# Mutating a minibinder against 8-oxo-dGTP diphosphatase

The target is 8-oxo-dGTP diphosphatase from Micrococcales.

Target sequence: MTVVAALLVDDLVRPTRLLAARRSAPPELAGCWEFPGGKVEPGEDLVQALRRELREELGTELTLGDRLPAPHEEGWPLTGAWRMHLWWAVPQHRPEPLEDHDALRWLAPEDLHSVPWLRTNVAIVTAVAQRMLAG

Starting binder, the first parent: SKEEELKELIEKVERFLKYVVNAFSYLLKQAKNGDPEYIEIANEILVNYVPKRIKQLIEELKEILEKQ

In silico complex, binder last:
């Protein structure tokens, strides 16, 4: 069970800002922030799913960078058997919260913990911030 | 120039400090609501990330100071 998400940044070589998206649904997750993305559908590979989700949710195409290394080959653990794979990316158009989100925020790595992330994303957020601060 | 490199390093130190304060403020607040995983993440930052990053920043400073 696979989820894909984008680490949307201003620049792939030396990122200084990351886009966080606030969920509007379902009610139990509304108000929490996440990396934009979604579940892989039957017949899709991971990148196809990622591009589809970002078009639907944010209205943008992506310039893809590297995949974020995960602690296991299966990806970053989420709830239950769900696993997440993430790619660095730059949006080709200004992202708009079109579906499933009601707010977008560009954050510096030192400010990433300033929003209430989905619990399962917090370890990922920590790793991402530390990577951005290293550059 | 050496001065420009020092100014950039100061900014890195400021971002590092802000990150640590913001991360701990968030993680400890969340941990009060009963999820011990937040404490584990905070401890990883304190024990592993902080010493490693300070060492890197100090080495960068030494490299700048060794330039003409």
């Amino acid at each position: 069970m696979t989820v894909v998400a984008a680490l949307l940044v201003d620049d792939l070589v030396r990122p200084t800002r990351l886009l966080a998206a606030r969920r509007s649904a379902p009610p139990e997750l509304a108000g929490c922030w996440e990396f934009p993305g979604g579940k892989v559908e039957p017949g899709e590979d991971l990148v196809q799913a990622l591009r589809r989700e970002l078009r639907e949710e944010l209205g943008t195409e992506l310039t893809l960078g590297d995949r974020l290394p995960a602690p296991h080959e299966e990806g970053w653990p989420l709830t239950g058997a769900w696993r997440m794979h993430l790619w660095w990316a730059v949006p080709q158009h200004r992202p708009e919260p079109l579906e499933d989100h009601d707010a977008l925020r560009w954050l510096a790595p030192e400010d990433l913990h300033s929003v209430p992330w989905l619990r399962t994303n917090v370890a990922i957020v920590t790793a991402v911030a530390q990577r951005m601060l290293a550059g | 120039s050496k001065e420009e490199e020092l100014k950039e390093l100061i900014e890195k130190v400021e971002r590092f400090l802000k990150y640590v304060v913001n991360a701990f403020s968030y993680l400890l607040k969340q941990a009060k609501n009963g999820d011990p995983e937040y404490i584990e993440i905070a401890n990883e930052i304190l024990v592993n990330y902080v010493p490693k990053r300070i060492k890197q920043l100090i080495e960068e400073l030494k490299e700048i100071l060794e330039k003409q």

All structures here are modeled, and every effect on binding is predicted rather than measured.

## The surface around target His113 and Val122

Mutant 1 changes binder alanine 23 to valine and tyrosine 26 to glutamate, and is computed to be strongly unfavorable. Both first-helix positions still touch target His113, but Glu26 lacks the tyrosine's contact with target Val122. A carboxylate probably suits this nonpolar spot poorly, though the branched valine may share the blame.

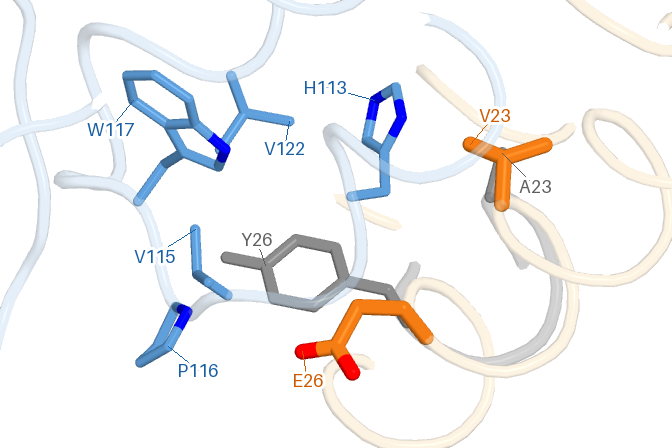
Binder tyrosine 26 to glutamate and alanine 23 to valine near target His113, Pro116 and Val122, with old side chains gray, new ones orange and target residues blue. Each close-up shows one of several predicted models, with close polar atoms joined by dashes; the text follows the consensus of the predictions, so the two can differ.

Mutant 2, alanine 23 to proline with isoleucine 41 to leucine, is also computed to be highly unfavorable. In the parent, Ala23 meets target His113 and Ile41 covers target Val122, Ala123 and Thr126, but the mutant cannot be placed reliably. Proline, which interrupts a helix's backbone hydrogen bonding, is the likelier cause.

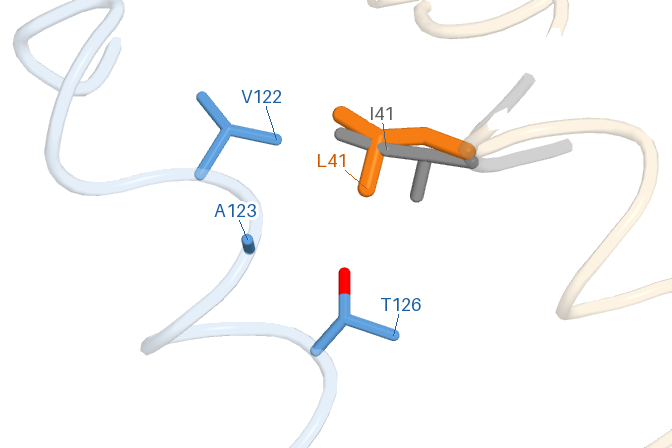
Binder isoleucine 41 to leucine, overlaid on the parent's pose, with target Val122, Ala123 and Thr126.

Mutant 3 takes tyrosine 19 to histidine and alanine 23 to arginine, with a very unfavorable computed result. The parent's Tyr19 lies among target Glu110, His113, Ala129, Gln130 and Leu133 and hydrogen-bonds to Gln130. The mutant has no dependable binding mode. Histidine may be too short for that site, and arginine too large for alanine's place.

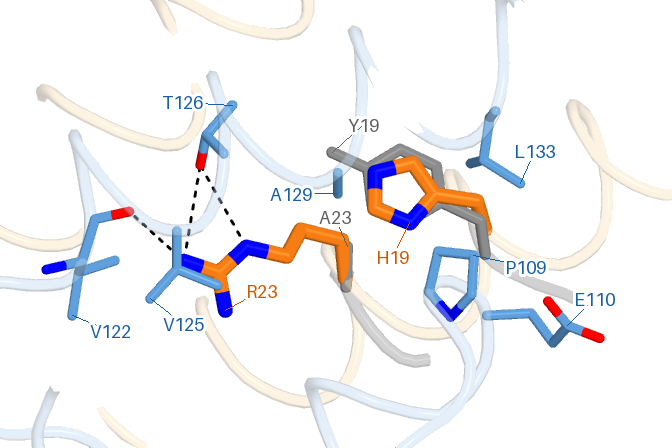
Binder tyrosine 19 to histidine and alanine 23 to arginine, with target Glu110, Val122, Ala129 and Leu133.

In mutant 4, lysine 18 to phenylalanine and leucine 27 to phenylalanine are together computed to be unfavorable. Binder Phe18 still touches target Glu110 but cannot keep lysine's salt bridge to target Asp111, while Phe27 reaches target His113. Binder Tyr19 switches its hydrogen bond from target Gln130 to His113, and Tyr26 leaves target Val122, so the new rings seem to disturb their neighbors.

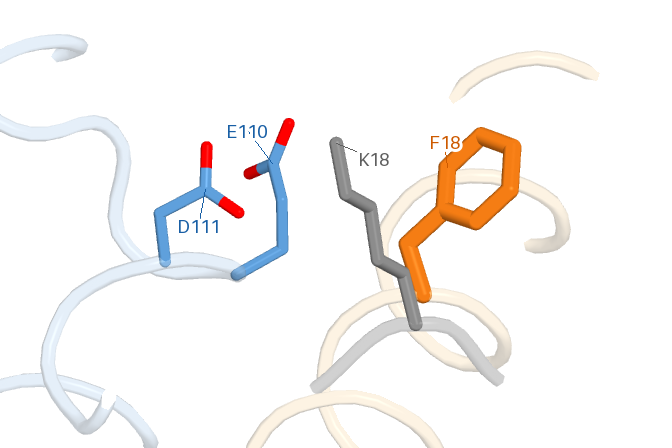
Binder lysine 18 to phenylalanine beside target Glu110 and Asp111.

Mutant 5 changes isoleucine 41 to methionine and isoleucine 58 to leucine, both on the second helix. It is computed to be favorable and becomes the parent. Met41 keeps target Val122 and Ala123 but gives up Thr126, and position 58 has no lasting target contact in either form. Flexible methionine may fit this nonpolar patch more easily, but the contacts alone do not explain the gain.

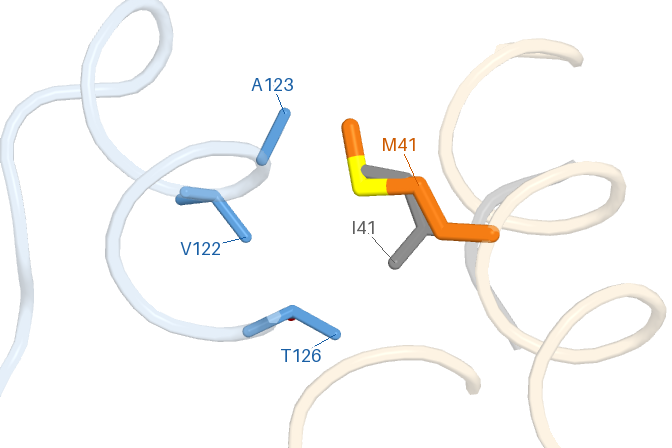
Binder isoleucine 41 to methionine beside target Val122, Ala123 and Thr126.

## Target Glu110, Leu133 and Arg119

Mutant 6 combines arginine 15 to asparagine with lysine 18 to isoleucine, and the pair is computed to be unfavorable. Both positions remain against target Glu110. The cost may be electrostatic, since the binder loses positive charge beside the target's acidic Glu110 and Asp111.

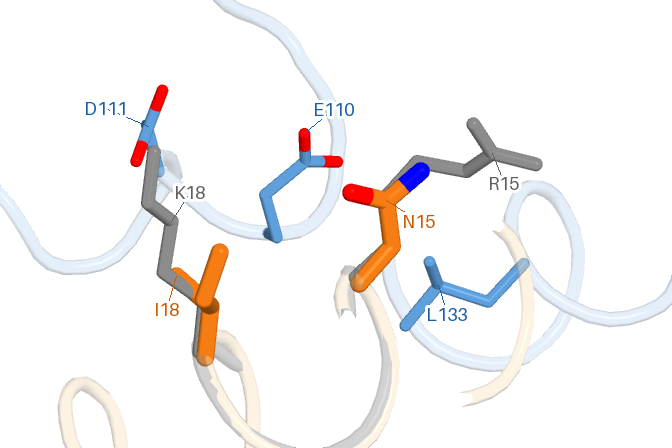
Binder arginine 15 to asparagine and lysine 18 to isoleucine, with target Glu110, Asp111 and Leu133.

For mutant 7, tyrosine 19 to tryptophan with methionine 41 back to isoleucine, the computed effect is unfavorable. Trp19 keeps the tyrosine's neighbors and adds target Thr126, but hydrogen-bonds to target His113 instead of Gln130. Ile41 also touches Thr126, and binder Tyr26 gains a hydrogen bond to the backbone of target Trp117. The lost Gln130 bond, the reversal at 41, or both may outweigh these additions.

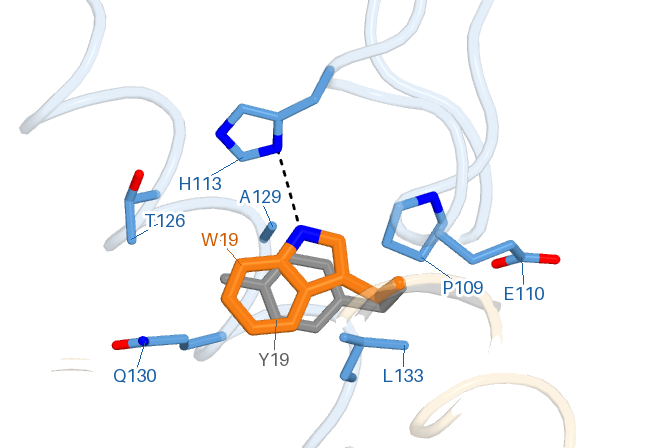
Binder tyrosine 19 to tryptophan among target Glu110, His113, Thr126, Gln130 and Leu133.

Mutant 8 pairs arginine 15 to asparagine with arginine 53 to tyrosine and is computed to be strongly unfavorable. Asn15 still meets target Glu110. Tyr53 preserves the hydrogen bond to the backbone of target Leu133 and also rests against that residue. The contacts do not account for the drop, although positive charge is again removed.

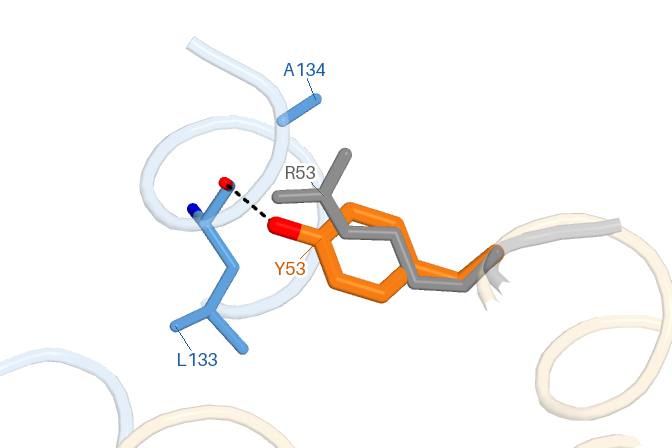
Binder arginine 53 to tyrosine beside target Leu133 and Ala134.

Mutant 9 carries arginine 15 to lysine, tyrosine 19 to glutamine, leucine 27 to phenylalanine and methionine 41 to glutamine. The set is computed to be very unfavorable, and its position on the target is uncertain. Polar amides replace both the ring against target Ala129 and Leu133 and the methionine against target Val122, plausibly costing nonpolar packing on both binder helices.

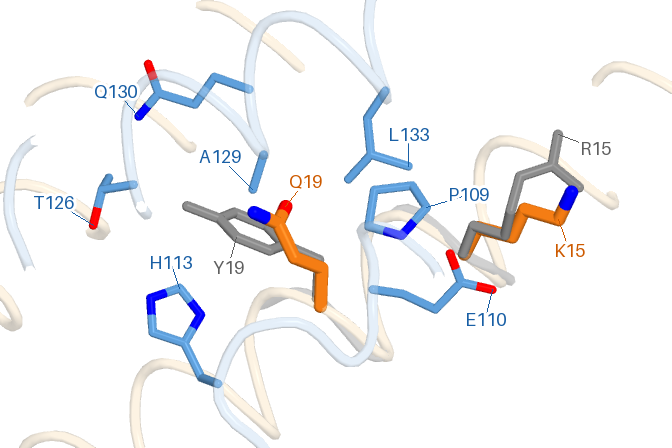
Binder tyrosine 19 to glutamine and arginine 15 to lysine, with target Glu110, His113, Gln130 and Leu133.

Aspartate 35 to arginine and tyrosine 49 to histidine make mutant 10, which is computed to be highly unfavorable. In the binder's loop, Asp35 forms a salt bridge with target Arg119, whereas Arg35 brings a like charge against it. His49 retains the tyrosine's contact with target Gln130. Repulsion is the readiest explanation, but the smaller ring at 49 could also matter.

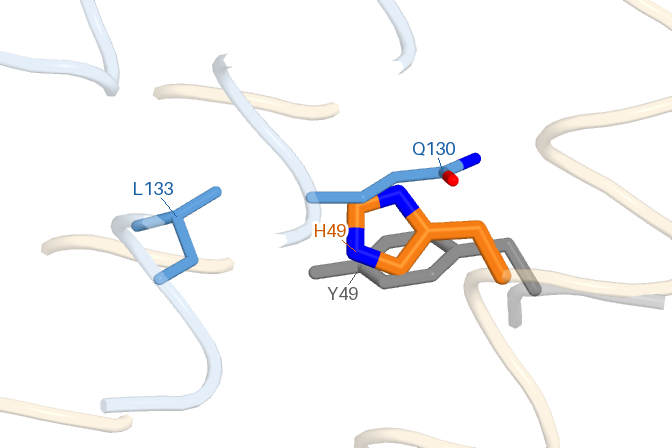
Binder tyrosine 49 to histidine beside target Gln130 and Leu133.

## The target face from Glu110 to Gln130

Mutant 11, arginine 15 to lysine with phenylalanine 16 to methionine, is computed to be about neutral, and the parent stays. Lys15 preserves both the positive charge and the contact with target Glu110, which may be why it is tolerated. Neither side chain at 16 engages the target consistently.

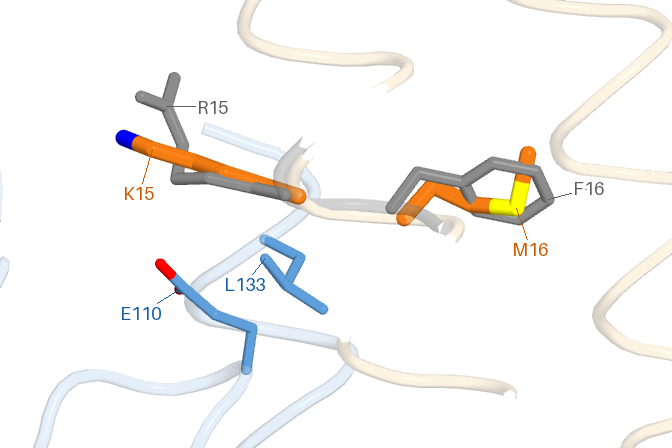
Binder arginine 15 to lysine and phenylalanine 16 to methionine, with target Glu110 and Leu133.

Mutant 12 changes leucine 27 to histidine and lysine 32 to isoleucine. The computed effect is favorable, and both mutations carry forward. Where Leu27 only grazes target Val122, His27 lies against both His113 and Val122. Binder Tyr26 gains a hydrogen bond to the backbone of target Trp117, while Ile45 loses target Thr126. Position 32 stays off the interface, so the compact histidine ring is the likelier contributor, though it is not tested alone.

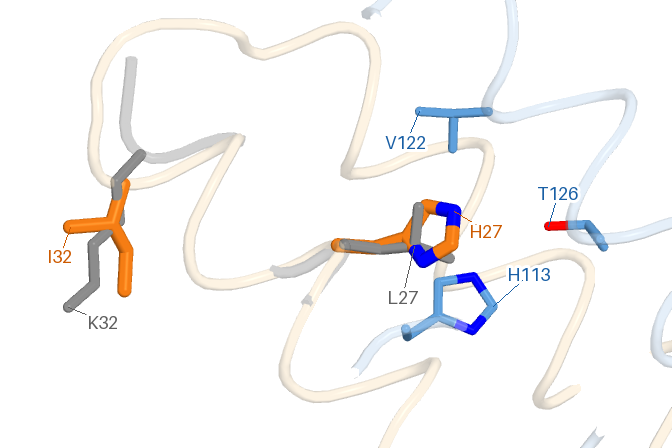
Binder leucine 27 to histidine and lysine 32 to isoleucine, with target His113, Val122 and Thr126.

With lysine 12 to tyrosine and tyrosine 49 to leucine, mutant 13 is computed to be strongly unfavorable. Lys12 only brushes target Gly135, whereas Tyr12 contacts target Leu133 and hydrogen-bonds to its backbone. Leu49 still touches target Gln130, but binder Tyr19 loses both its packing and its hydrogen bond there. That bond also disappears in mutants 4 and 7, suggesting that it matters.

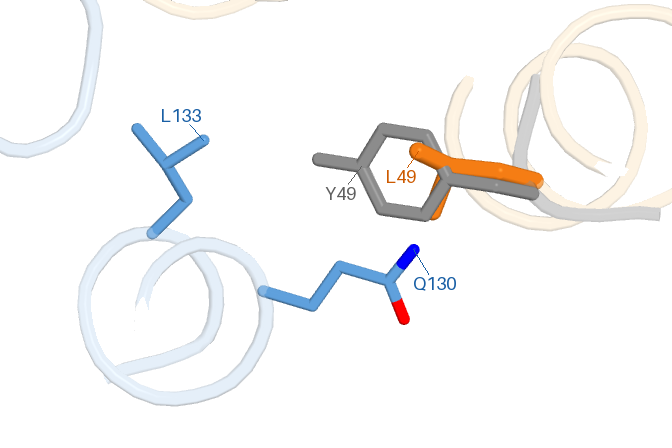
Binder tyrosine 49 to leucine beside target Gln130 and Leu133.

Mutant 14 takes arginine 15 to glutamine and tyrosine 19 to lysine, a combination computed to be very unfavorable. No trustworthy complex emerges. Glutamine removes the charge beside target Glu110, and a thin, charged lysine probably cannot replace an aromatic ring against target Ala129 and Leu133.

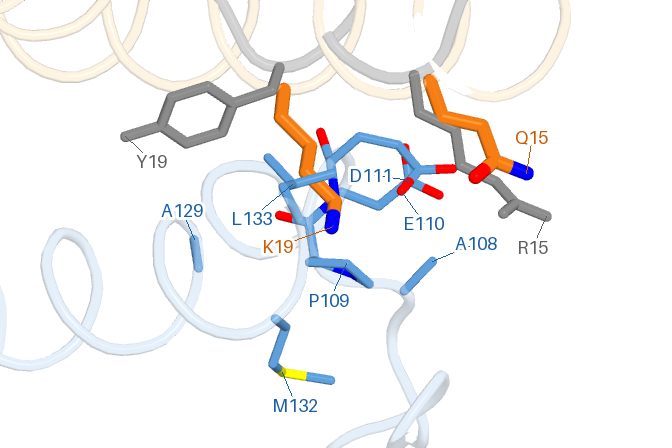
Binder tyrosine 19 to lysine and arginine 15 to glutamine, overlaid on the parent's pose, with target Glu110, Ala129 and Leu133.

Mutant 15 carries arginine 15 to lysine, valine 21 to threonine, phenylalanine 24 to isoleucine and glutamine 30 to asparagine. It is computed to be favorable and becomes the parent. Lys15 keeps target Glu110, and the other mutated positions make no persistent target contact before or after. Binder Ile45 regains target Thr126, perhaps through a small adjustment between the binder's helices, but no single mutation can be credited.

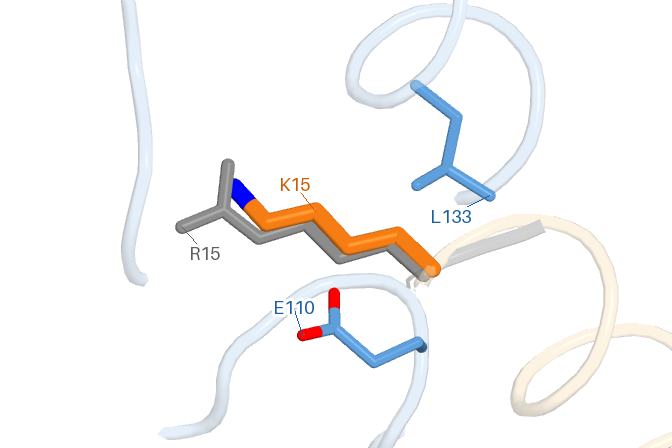
Binder arginine 15 to lysine beside target Glu110 and Leu133.

## Target Arg119 and the helix that follows it

Mutant 16, tyrosine 19 to proline with glutamate 37 to lysine, is computed to be highly unfavorable. The model cannot settle on a placement, and either mutation could be responsible. Proline removes the ring that bonds to target Gln130 and may distort the first helix, while lysine reverses a charge that pairs with target Arg119.

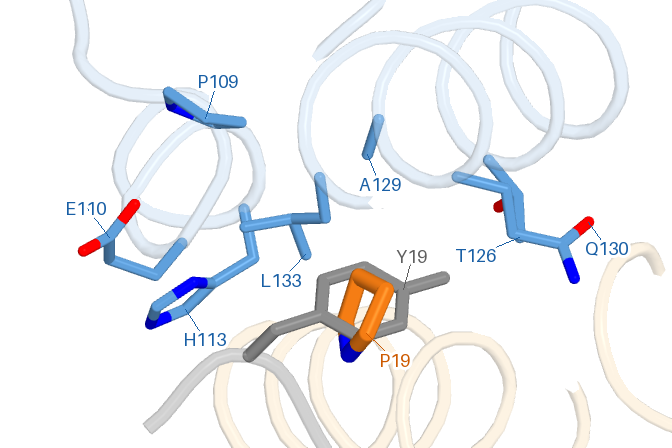
Binder tyrosine 19 to proline among target Glu110, His113, Ala129, Gln130 and Leu133.

Mutant 17 changes lysine 15 to glutamate, glutamate 37 to aspartate, tyrosine 38 to glutamate and arginine 53 to glutamate. Together they are computed to be strongly unfavorable, leaving the bound arrangement unresolved. In the parent's geometry, Glu15 would face the like charge of target Glu110, and Asp37 would have less reach toward target Arg119. Also replaced are the ring lying on target Arg119 and Val122 and the arginine bonded to the backbone of target Leu133.

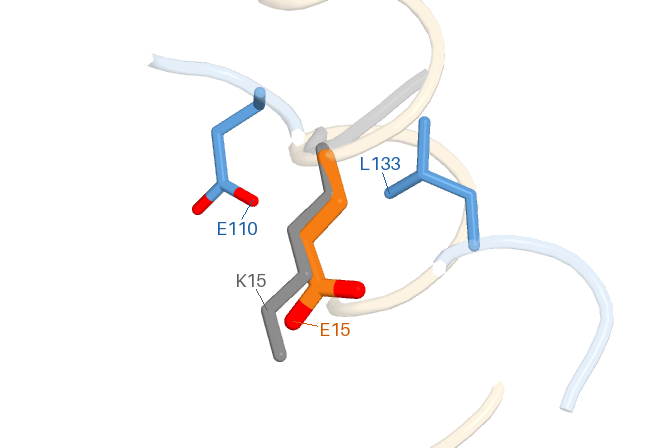
Binder lysine 15 to glutamate, overlaid on the parent's pose, with target Glu110 and Leu133.

Mutant 18 combines asparagine 22 to glutamine, alanine 23 to glutamine, tyrosine 38 to isoleucine and isoleucine 45 to proline. The computed outcome is very unfavorable, with no reliable placement. In the parent, Asn22 hydrogen-bonds to the backbone of target Glu110 and Ala23 sits against target His113, where longer side chains may not fit. Losing the ring at 38, or putting proline in the helix opposite target Thr126, could matter as much.

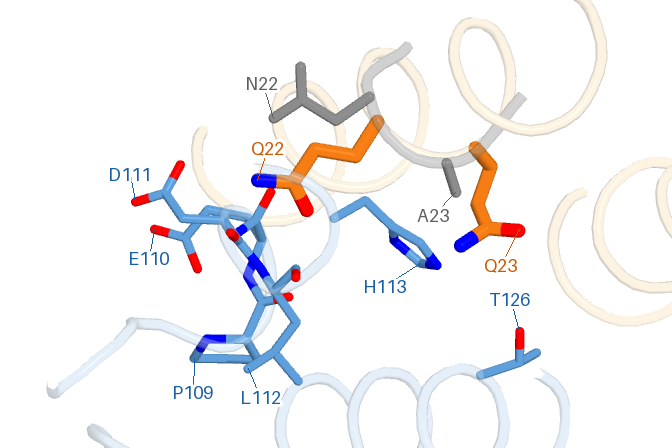
Binder asparagine 22 to glutamine and alanine 23 to glutamine, overlaid on the parent's pose, with target Glu110, Asp111 and His113.

In mutant 19, lysine 18 to arginine, tyrosine 26 to glutamate, glutamate 37 to phenylalanine and isoleucine 45 to methionine are computed to be strongly unfavorable. The binder shifts, and Arg18, Glu26 and Met45 hold no stable target contacts. Phe37 trades a salt bridge with target Arg119 for glancing contact with Thr120 and Ala123, and binder His27 leaves target His113 and Val122. As in mutant 1, glutamate at 26 is a suspect, but its effect is not isolated.

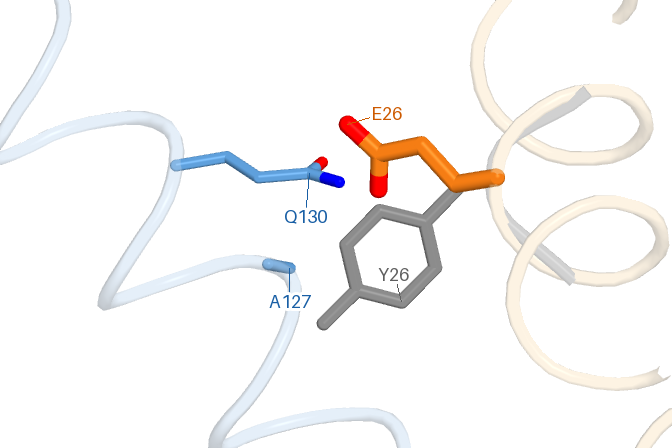
Binder tyrosine 26 to glutamate, with the parent overlaid on the new pose and target Ala127 and Gln130 drawn.

## The whole interface

The best design is mutant 15, computed to be far more favorable than the start. It inherits Met41 and Leu58 from mutant 5 and His27 and Ile32 from mutant 12, and adds Lys15, Thr21, Ile24 and Asn30. Its interface is predicted with confidence.

Final binder sequence: SKEEELKELIEKVEKFLKYVTNAISYHLKNAINGDPEYIEMANEILVNYVPKRIKQLLEELKEILEKQ

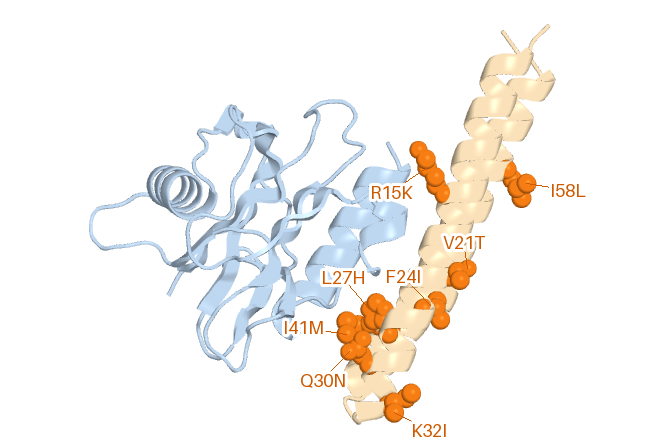
The final complex, with the target pale blue, the binder pale orange and side chains that differ from the start as orange spheres.

Because the mutations come in groups, preferences at single positions are inferences. At the center, the predictions favor binder Tyr19, with its ring among target His113, Ala129 and Leu133 and a hydrogen bond to Gln130. Around target His113 they favor a small Ala23, a compact His27 and an aromatic Tyr26, which also reaches target Pro116, Val122 and the Trp117 backbone. On the second helix, Tyr38 and Met41 cover target Val122, Ile45 meets target Thr126, and Tyr49 meets target Gln130.

At the edges, the predictions favor complementary charge: lysine or arginine at 15 and lysine at 18 near target Glu110 and Asp111, and acidic residues at 35 and 37 for target Arg119. Binder Asn22 and Arg53 supply hydrogen bonds to the target's backbone. The predictions disfavor designs that remove or reverse those charges, put proline in a helix, enlarge position 23 or replace the interface tyrosines, even when new contacts appear in exchange.